Fitting a minibinder to a DfsB family protein

The site on this DfsB family protein, from a Paracoccaceae bacterium, poses a problem of mixed chemistry. Its helices and loops present broad tryptophan rings alongside charged side chains and polar backbone, so a binder must cover nonpolar surface while accommodating groups that are at home in water. The binder here is a helical protein of 63 residues. All structures and effects on binding are computational judgments drawn from a predicted interface, and none is measured.

Target sequence: MPATSKAELIVRTEADYPKLRSVIDTIPAAQALRPREDETLINDVVAHRAHWITLFLGWYADGQAGREVHFPAPGHNWGRLKAYNAALRAEQERLDWDAARAMLDAQQRALMGFLEARNEQDLHGGPMKGARDDWRAGRWAEAAGPSHYRSALKWIRACLREDSALSG

Starting binder: MTISERVQRILDRVQRDVSSIPSEELREFAAFARHVIDHSDDQDDIFISQYIANVIKEELARR

Folding the sequences together gives this model.
């Protein structure tokens, strides 16, 4: 269930990020760069989550400035999300493991600053400005932050379990 | 059929020609999309389902 208050959203974001971080900080670069099914790397998943926080902060800023929000990005829509994500992975291919984790950490800090600077009305008072759907800015923040941290952690843990089974 | 596979199949039909889909079937697709939005732990499926719901809402409003 999505958070319905600023306090709840901050608690979730502060709780879920360290759980993800504690796992990814134990992973050697060679393991993080090992191709999985569909050629996805653990590195890609981390970089992907960082990028989505950047996207969210941009969507909010565009709406506040009176610009139209384009989901997930200009020239794209949710109906072509798989193509967008594939292109993003290709663009991020050259990030090394240290860079991907540093980017995620920087984006978590930006997200926390964003949340702390806004009040309940800003986050949950009405649909995010410039968007064509009913989601509040707080709901988008939850999707880009804590929800993405949980899904990333689940997928990464599965990768680590698979690696352990093969070496055993 | 998985939830993600059903989301993708509905997306494909809606993107091909939403106006050709009977209203009752559109309402069924919208109900499924709402269920995914509320219950899925797959954020891509949620975002796609939000798109599906919005396209259907706009189409039904034109009828």
């Amino acid at each position: 269930m999505p958070a319905t208050s600023k306090a709840e959203l901050i608690v979730r974001t502060e709780a879920d990020y360290p759980k993800l971080r504690s796992v990814i900080d134990t992973i050697p670069a060679a393991q993080a760069l090992r191709p999985r099914e569909d050629e996805t790397l653990i590195n890609d998943v981390v970089a992907h989550r960082a990028h989505w926080i950047t996207l969210f902060l941009g969507w909010y800023a565009d709406g506040q400035a009176g610009r139209e929000v384009h989901f997930p990005a200009p020239g794209h829509n949710w109906g072509r999300l798989k193509a967008y994500n594939a292109a993003l992975r290709a663009e991020q291919e050259r990030l090394d493991w240290d860079a991907a984790r540093a980017m995620l950490d920087a984006q978590q800090r930006a997200l926390m600053g964003f949340l702390e600077a806004r009040n309940e009305q800003d986050l949950h008072g009405g649909p995010m400005k410039g968007a064509r759907d009913d989601w509040r800015a707080g709901r988008w923040a939850e999707a880009a932050g804590p929800s993405h941290y949980r899904s990333a952690l689940k997928w990464i843990r599965a990768c680590l379990r698979e690696d352990s089974a093969l070496s055993g | 059929m998985t939830i993600s596979e059903r989301v993708q199949r509905i997306l494909d039909r809606v993107q091909r020609d939403v106006s050709s889909i009977p209203s009752e079937e559109l309402r069924e697709f919208a109900a499924f999309a709402r269920h995914v939005i509320d219950h899925s732990d797959d954020q891509d499926d949620i975002f796609i389902s939000q798109y599906i719901a919005n396209v259907i809402k706009e189409e039904l409003a034109r009828r």

Each mutant is made from, and compared with, the best design so far, called the parent.

Once Q50M is made in binder helix 3, the predicted interaction is greatly strengthened. Glutamine rests only against target W135, whereas methionine also reaches target D133 and W140. A flexible, nonpolar side chain probably suits these tryptophans better than an amide does. This mutant becomes the parent.

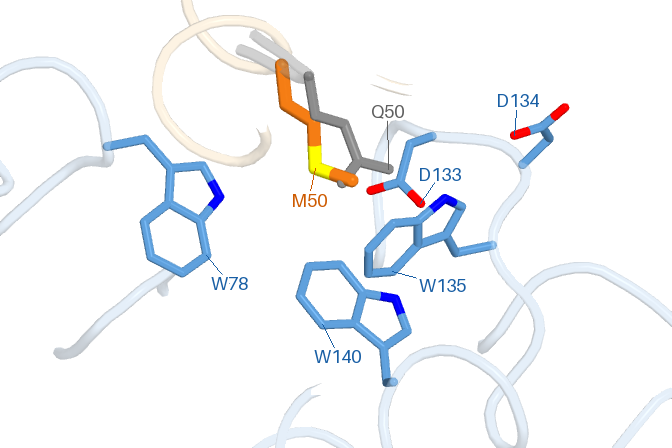
Q50M, with the old side chain gray, the new one orange, and target W78, D133, D134, W135 and W140 blue. Only one of the repeated predictions is pictured each time, with dashes for its possible hydrogen bonds; some don't hold up in repeat predictions, and the text doesn't count them.

Binding is next evaluated for Y51L, in helix 3, which hurts it badly in the prediction. Tyrosine lies against the target loop at N77, W78 and G79. The mutant cannot be placed reliably, so its contacts are unknown, but a branched leucine may be a poor substitute for a flat ring. Tyrosine stays.

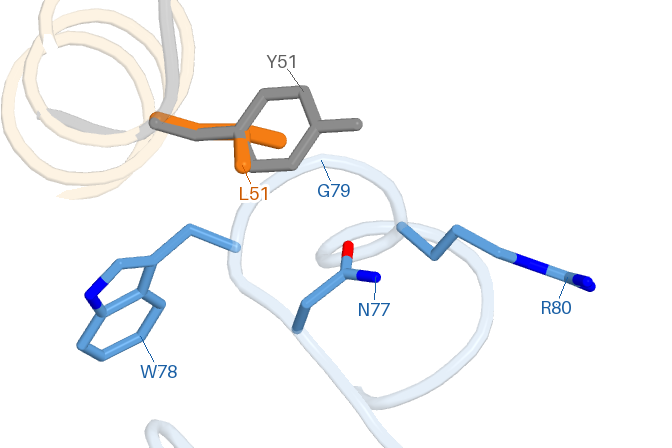
Y51L laid onto the parent's pose, near target N77, W78, G79 and R80.

Introduced into helix 2, R34W is a setback for predicted binding. Arginine only grazes target D134, and tryptophan finds no lasting partner. Even a loosely placed positive charge may be useful near that aspartate. The edit is dropped.

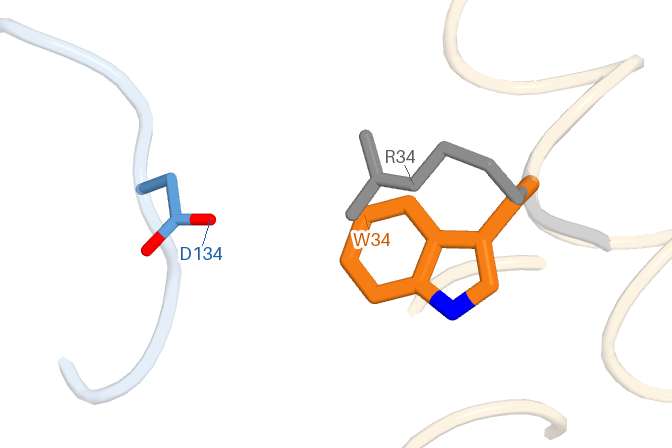
R34W beside target D134.

The binder with Q43H and F47H, both in helix 3, is predicted to outbind the parent. Binder Q43 touches target A143 and hydrogen bonds to its backbone and to target S147 and H148. Histidine lies against all three but keeps only the bond to S147. At binder position 47, histidine retains phenylalanine's contacts with target W78, W135 and W140 while giving up W52 and L81. The contacts do not readily explain the gain, and neither edit can be credited alone. Both are carried forward.

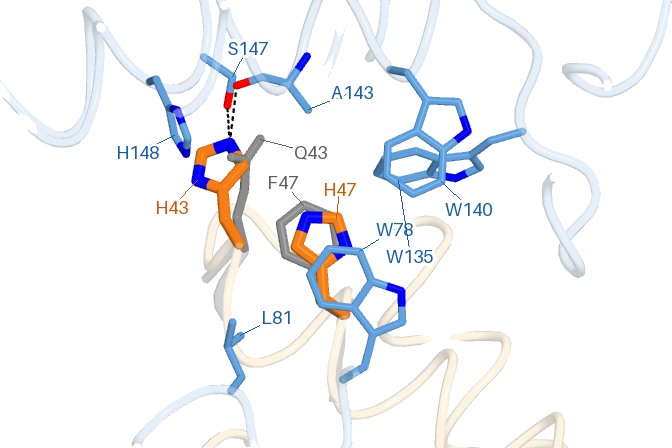
Q43H and F47H among target W78, L81, W135, W140, A143, S147 and H148.

Per the model, Q15T in helix 1 probably lowers affinity sharply. Glutamine hydrogen bonds to the backbone of target G79, while threonine makes no consistent contact, presumably because it is too short. Binder H47 gains a contact with target W52, but this does not compensate. Glutamine is retained.

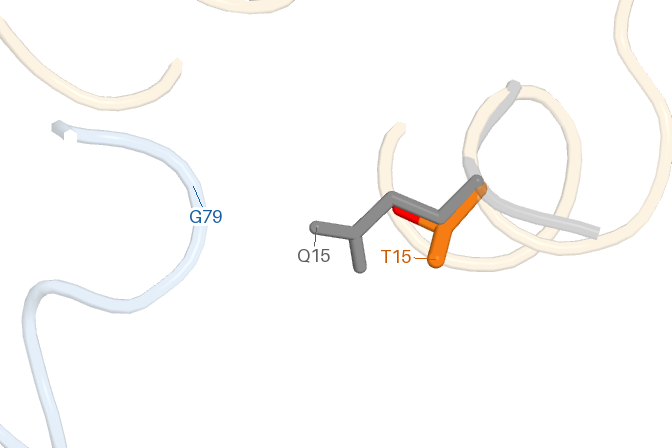
Q15T beside target G79.

For the H43A mutant, the prediction is that it binds the target less well. Histidine meets target A143, S147 and H148, but alanine reaches only H148 and cannot hydrogen bond to S147. Binder N54 also loses touch with target R132. Reduced coverage of the target helix is a plausible cause, and the parent stands.

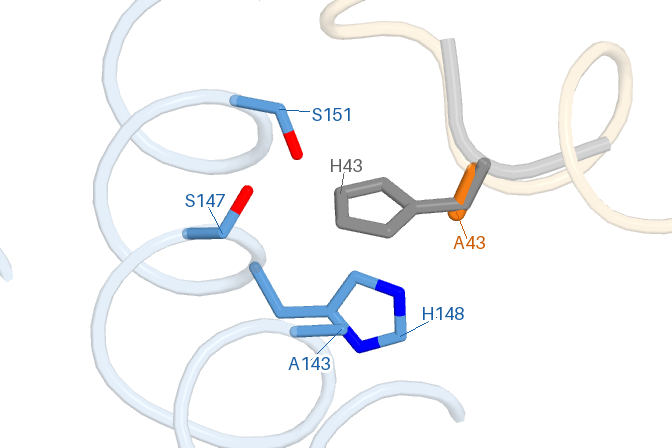
H43A with target A143, S147, H148 and S151.

Once I37F is made in helix 2, the modelled interaction is severely undermined. Isoleucine sits against target W135, and with phenylalanine no dependable complex emerges. Both residues are hydrophobic, so the likely difficulty is the size or shape of the ring. Isoleucine stays.

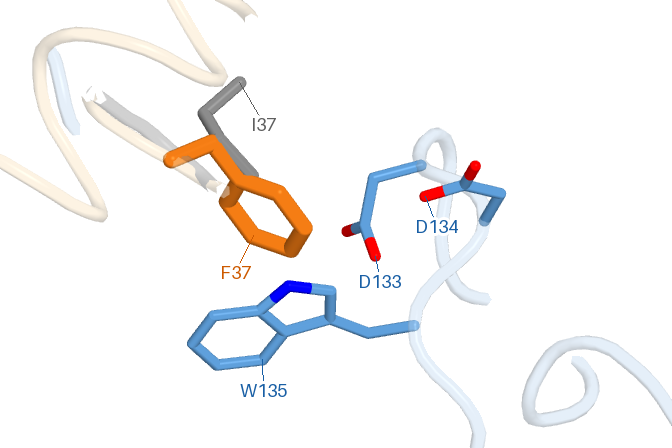
I37F laid onto the parent's pose, near target D133, D134 and W135.

Evaluated in helix 3, N54E neither helps nor hurts predicted binding appreciably. Glutamate keeps asparagine's contact with target R132 and adds a salt bridge to it. The cost of drawing charges away from water may cancel their attraction. The parent keeps N54.

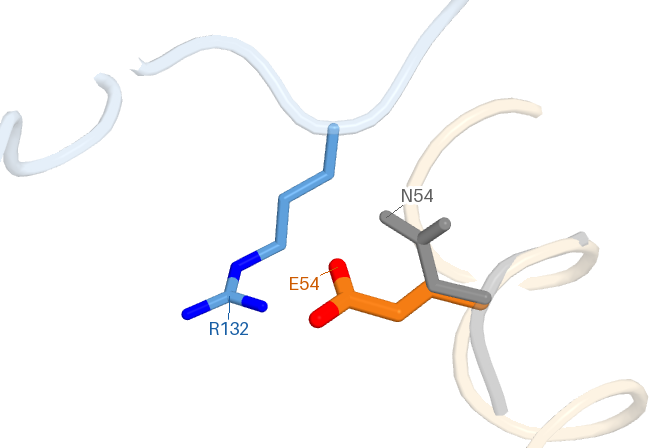
N54E beside target R132.

Introduced into the same helix, I48L is a step backward for computed binding. Isoleucine nestles against target L81, whereas leucine only brushes target W78, G79 and L81. Binder H47 picks up target W52. Since leucine and isoleucine are isomers, the result suggests that the position of the branch matters to the fit. The edit is discarded.

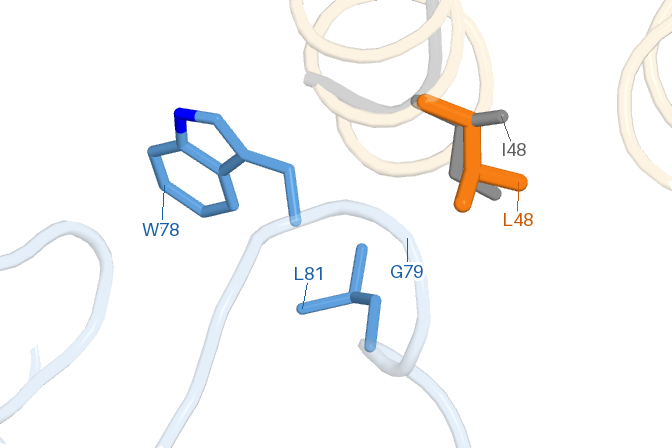
I48L with target W78, G79 and L81.

The binder with Y51R is expected to underperform the parent by a wide margin. Tyrosine covers target W78 and G79 in this parent, while the mutant has no trustworthy placement. Arginine can stack on tryptophan, but its charged, flexible side chain apparently cannot replace the aromatic ring here. Tyrosine is again retained.

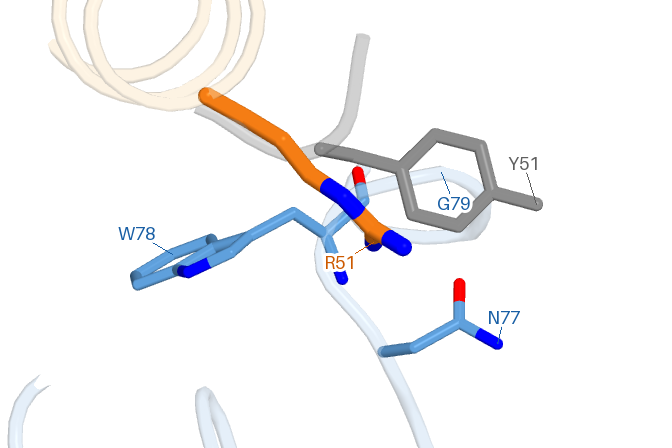
Y51R with target N77, W78 and G79.

According to the model, Q15K and H47K together probably lower affinity. Binder K15 preserves the hydrogen bond to the backbone of target G79. Binder K47 still touches target W78 but trades W135 and W140 for W52 and L81. Leaving those two tryptophans, or placing a charge in nonpolar surroundings, could be costly, although the effects of the two edits cannot be separated. Neither is kept.

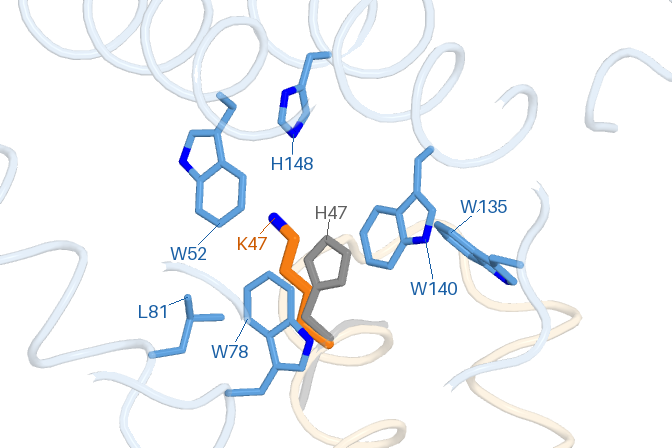
H47K among target W52, W78, L81, W135, W140 and H148.

The verdict on I48A is much weaker predicted binding. Alanine loses isoleucine's contact with target L81 and only skims target W78, while binder H47 again gains target W52. Taken with the milder loss for leucine, this suggests that position 48 needs both bulk and a particular shape. The parent is unchanged.

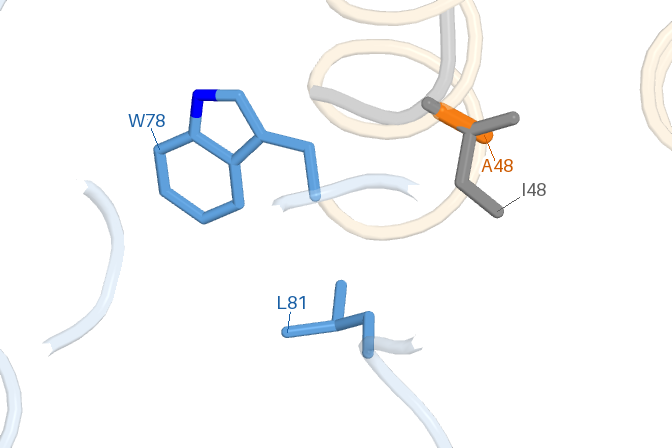
I48A with target W78 and L81.

Once E58D is made in helix 3, the predicted interaction is strengthened. Both acids form a salt bridge with target R132, so the contacts alone do not explain the gain. The shorter aspartate may hold its charge in place with less loss of freedom. This mutant becomes the parent.

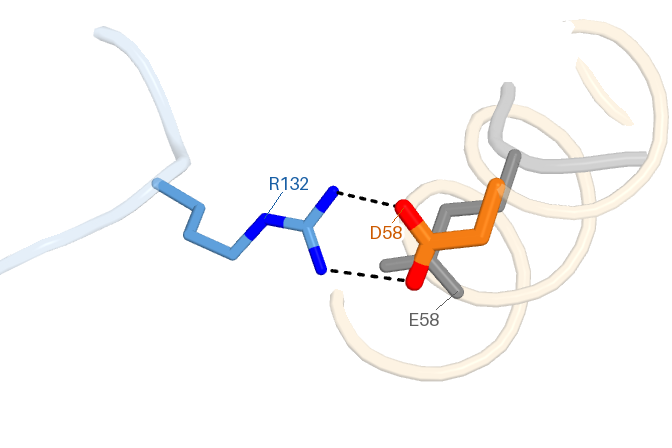
E58D beside target R132.

Binding is evaluated for Y51F, which leaves the prediction about the same. Phenylalanine meets target N77, W78 and G79 just as tyrosine does. Set against the leucine and arginine mutants, this implies that the ring matters and the hydroxyl is dispensable. The parent keeps tyrosine.

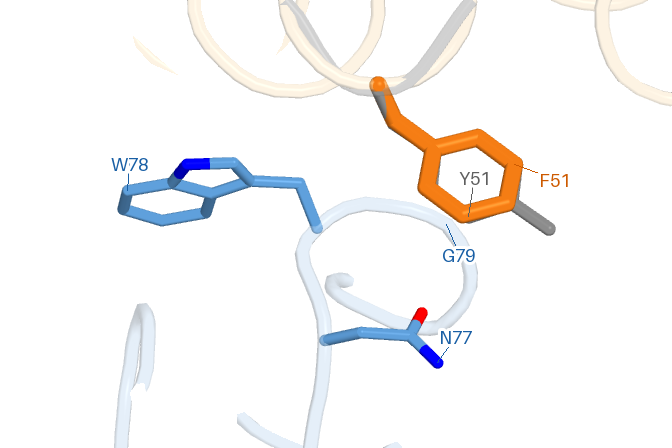
Y51F with target N77, W78 and G79.

Introduced together, M50V and N54E are a major setback for modelled binding. In the parent, M50 touches target D133, W135 and W140, and N54 touches target R132. The mutant's position on the target is uncertain. Because N54E alone is neutral in an earlier parent, suspicion falls on the short, branched valine, though glutamate could behave differently beside binder D58. Both edits are dropped.

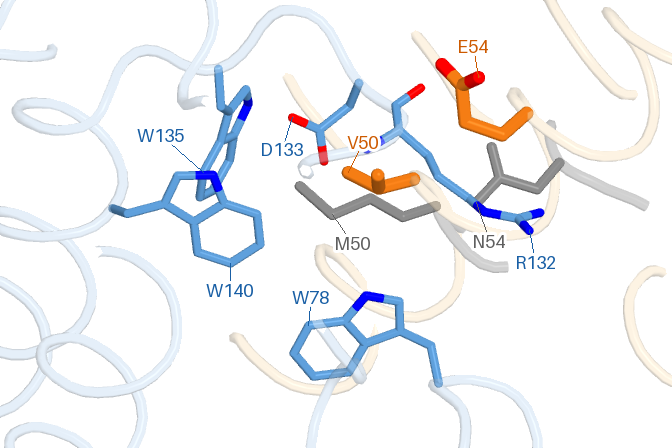
M50V and N54E with target W78, R132, D133, W135 and W140.

The binder with H43L roughly matches the parent in predicted binding. Leucine keeps the contacts with target A143 and H148 but loses S147 and its hydrogen bond, and binder I37 slips away from target W135. Since alanine fares worse and leucine does not, filling this space seems more important than making the bond. Histidine is retained.

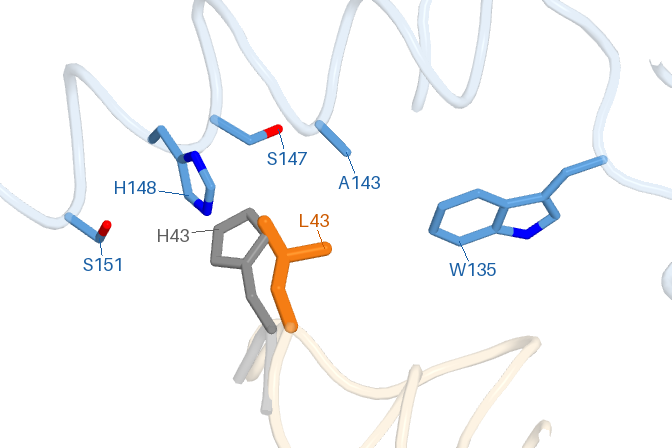
H43L with target W135, A143, S147, H148 and S151.

The best design carries Q43H, F47H, Q50M and E58D. It is predicted to bind far better than the starting binder, and its interface is modelled with confidence.

Final binder: MTISERVQRILDRVQRDVSSIPSEELREFAAFARHVIDHSDDHDDIHISMYIANVIKDELARR

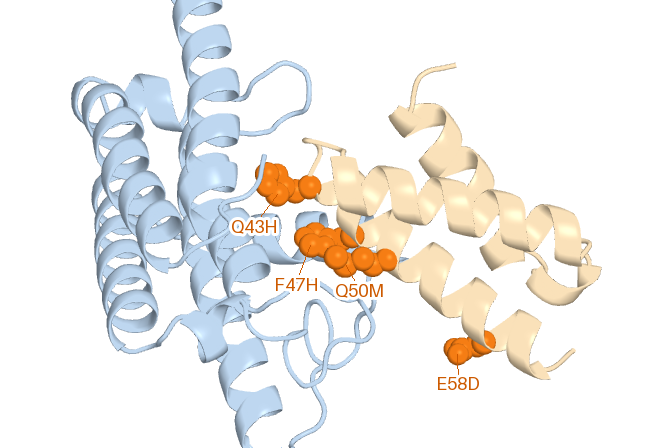
The final complex, with the target pale blue, the binder pale orange and the side chains that differ from the start as orange spheres.

The predictions favor an interface carried mainly by binder helix 3, with side chains shaped to the target's nonpolar surface. They prefer a long, flexible methionine at position 50 against target W135 and W140, tyrosine or phenylalanine at 51 against target N77, W78 and G79, and isoleucine at 48 against target L81. Binder position 43 needs enough bulk to reach target A143 and H148, which histidine or leucine supplies. Histidine at 47, against target W78 and W140, is favored as part of the pair with Q43H.

Around this core, the predictions favor a side chain at binder position 15 long enough to hydrogen bond to the backbone of target G79, isoleucine at 37 beside target W135, and aspartate at 58 opposite target R132. They also support keeping binder R34, which forms a salt bridge with target D134 in the final complex. They disfavor shrinking binder positions 15, 43, 48 and probably 50, removing the ring at 51, placing large aromatics at 34 or 37, and pairing lysines at 15 and 47. An added salt bridge, as at position 54, need not improve predicted binding.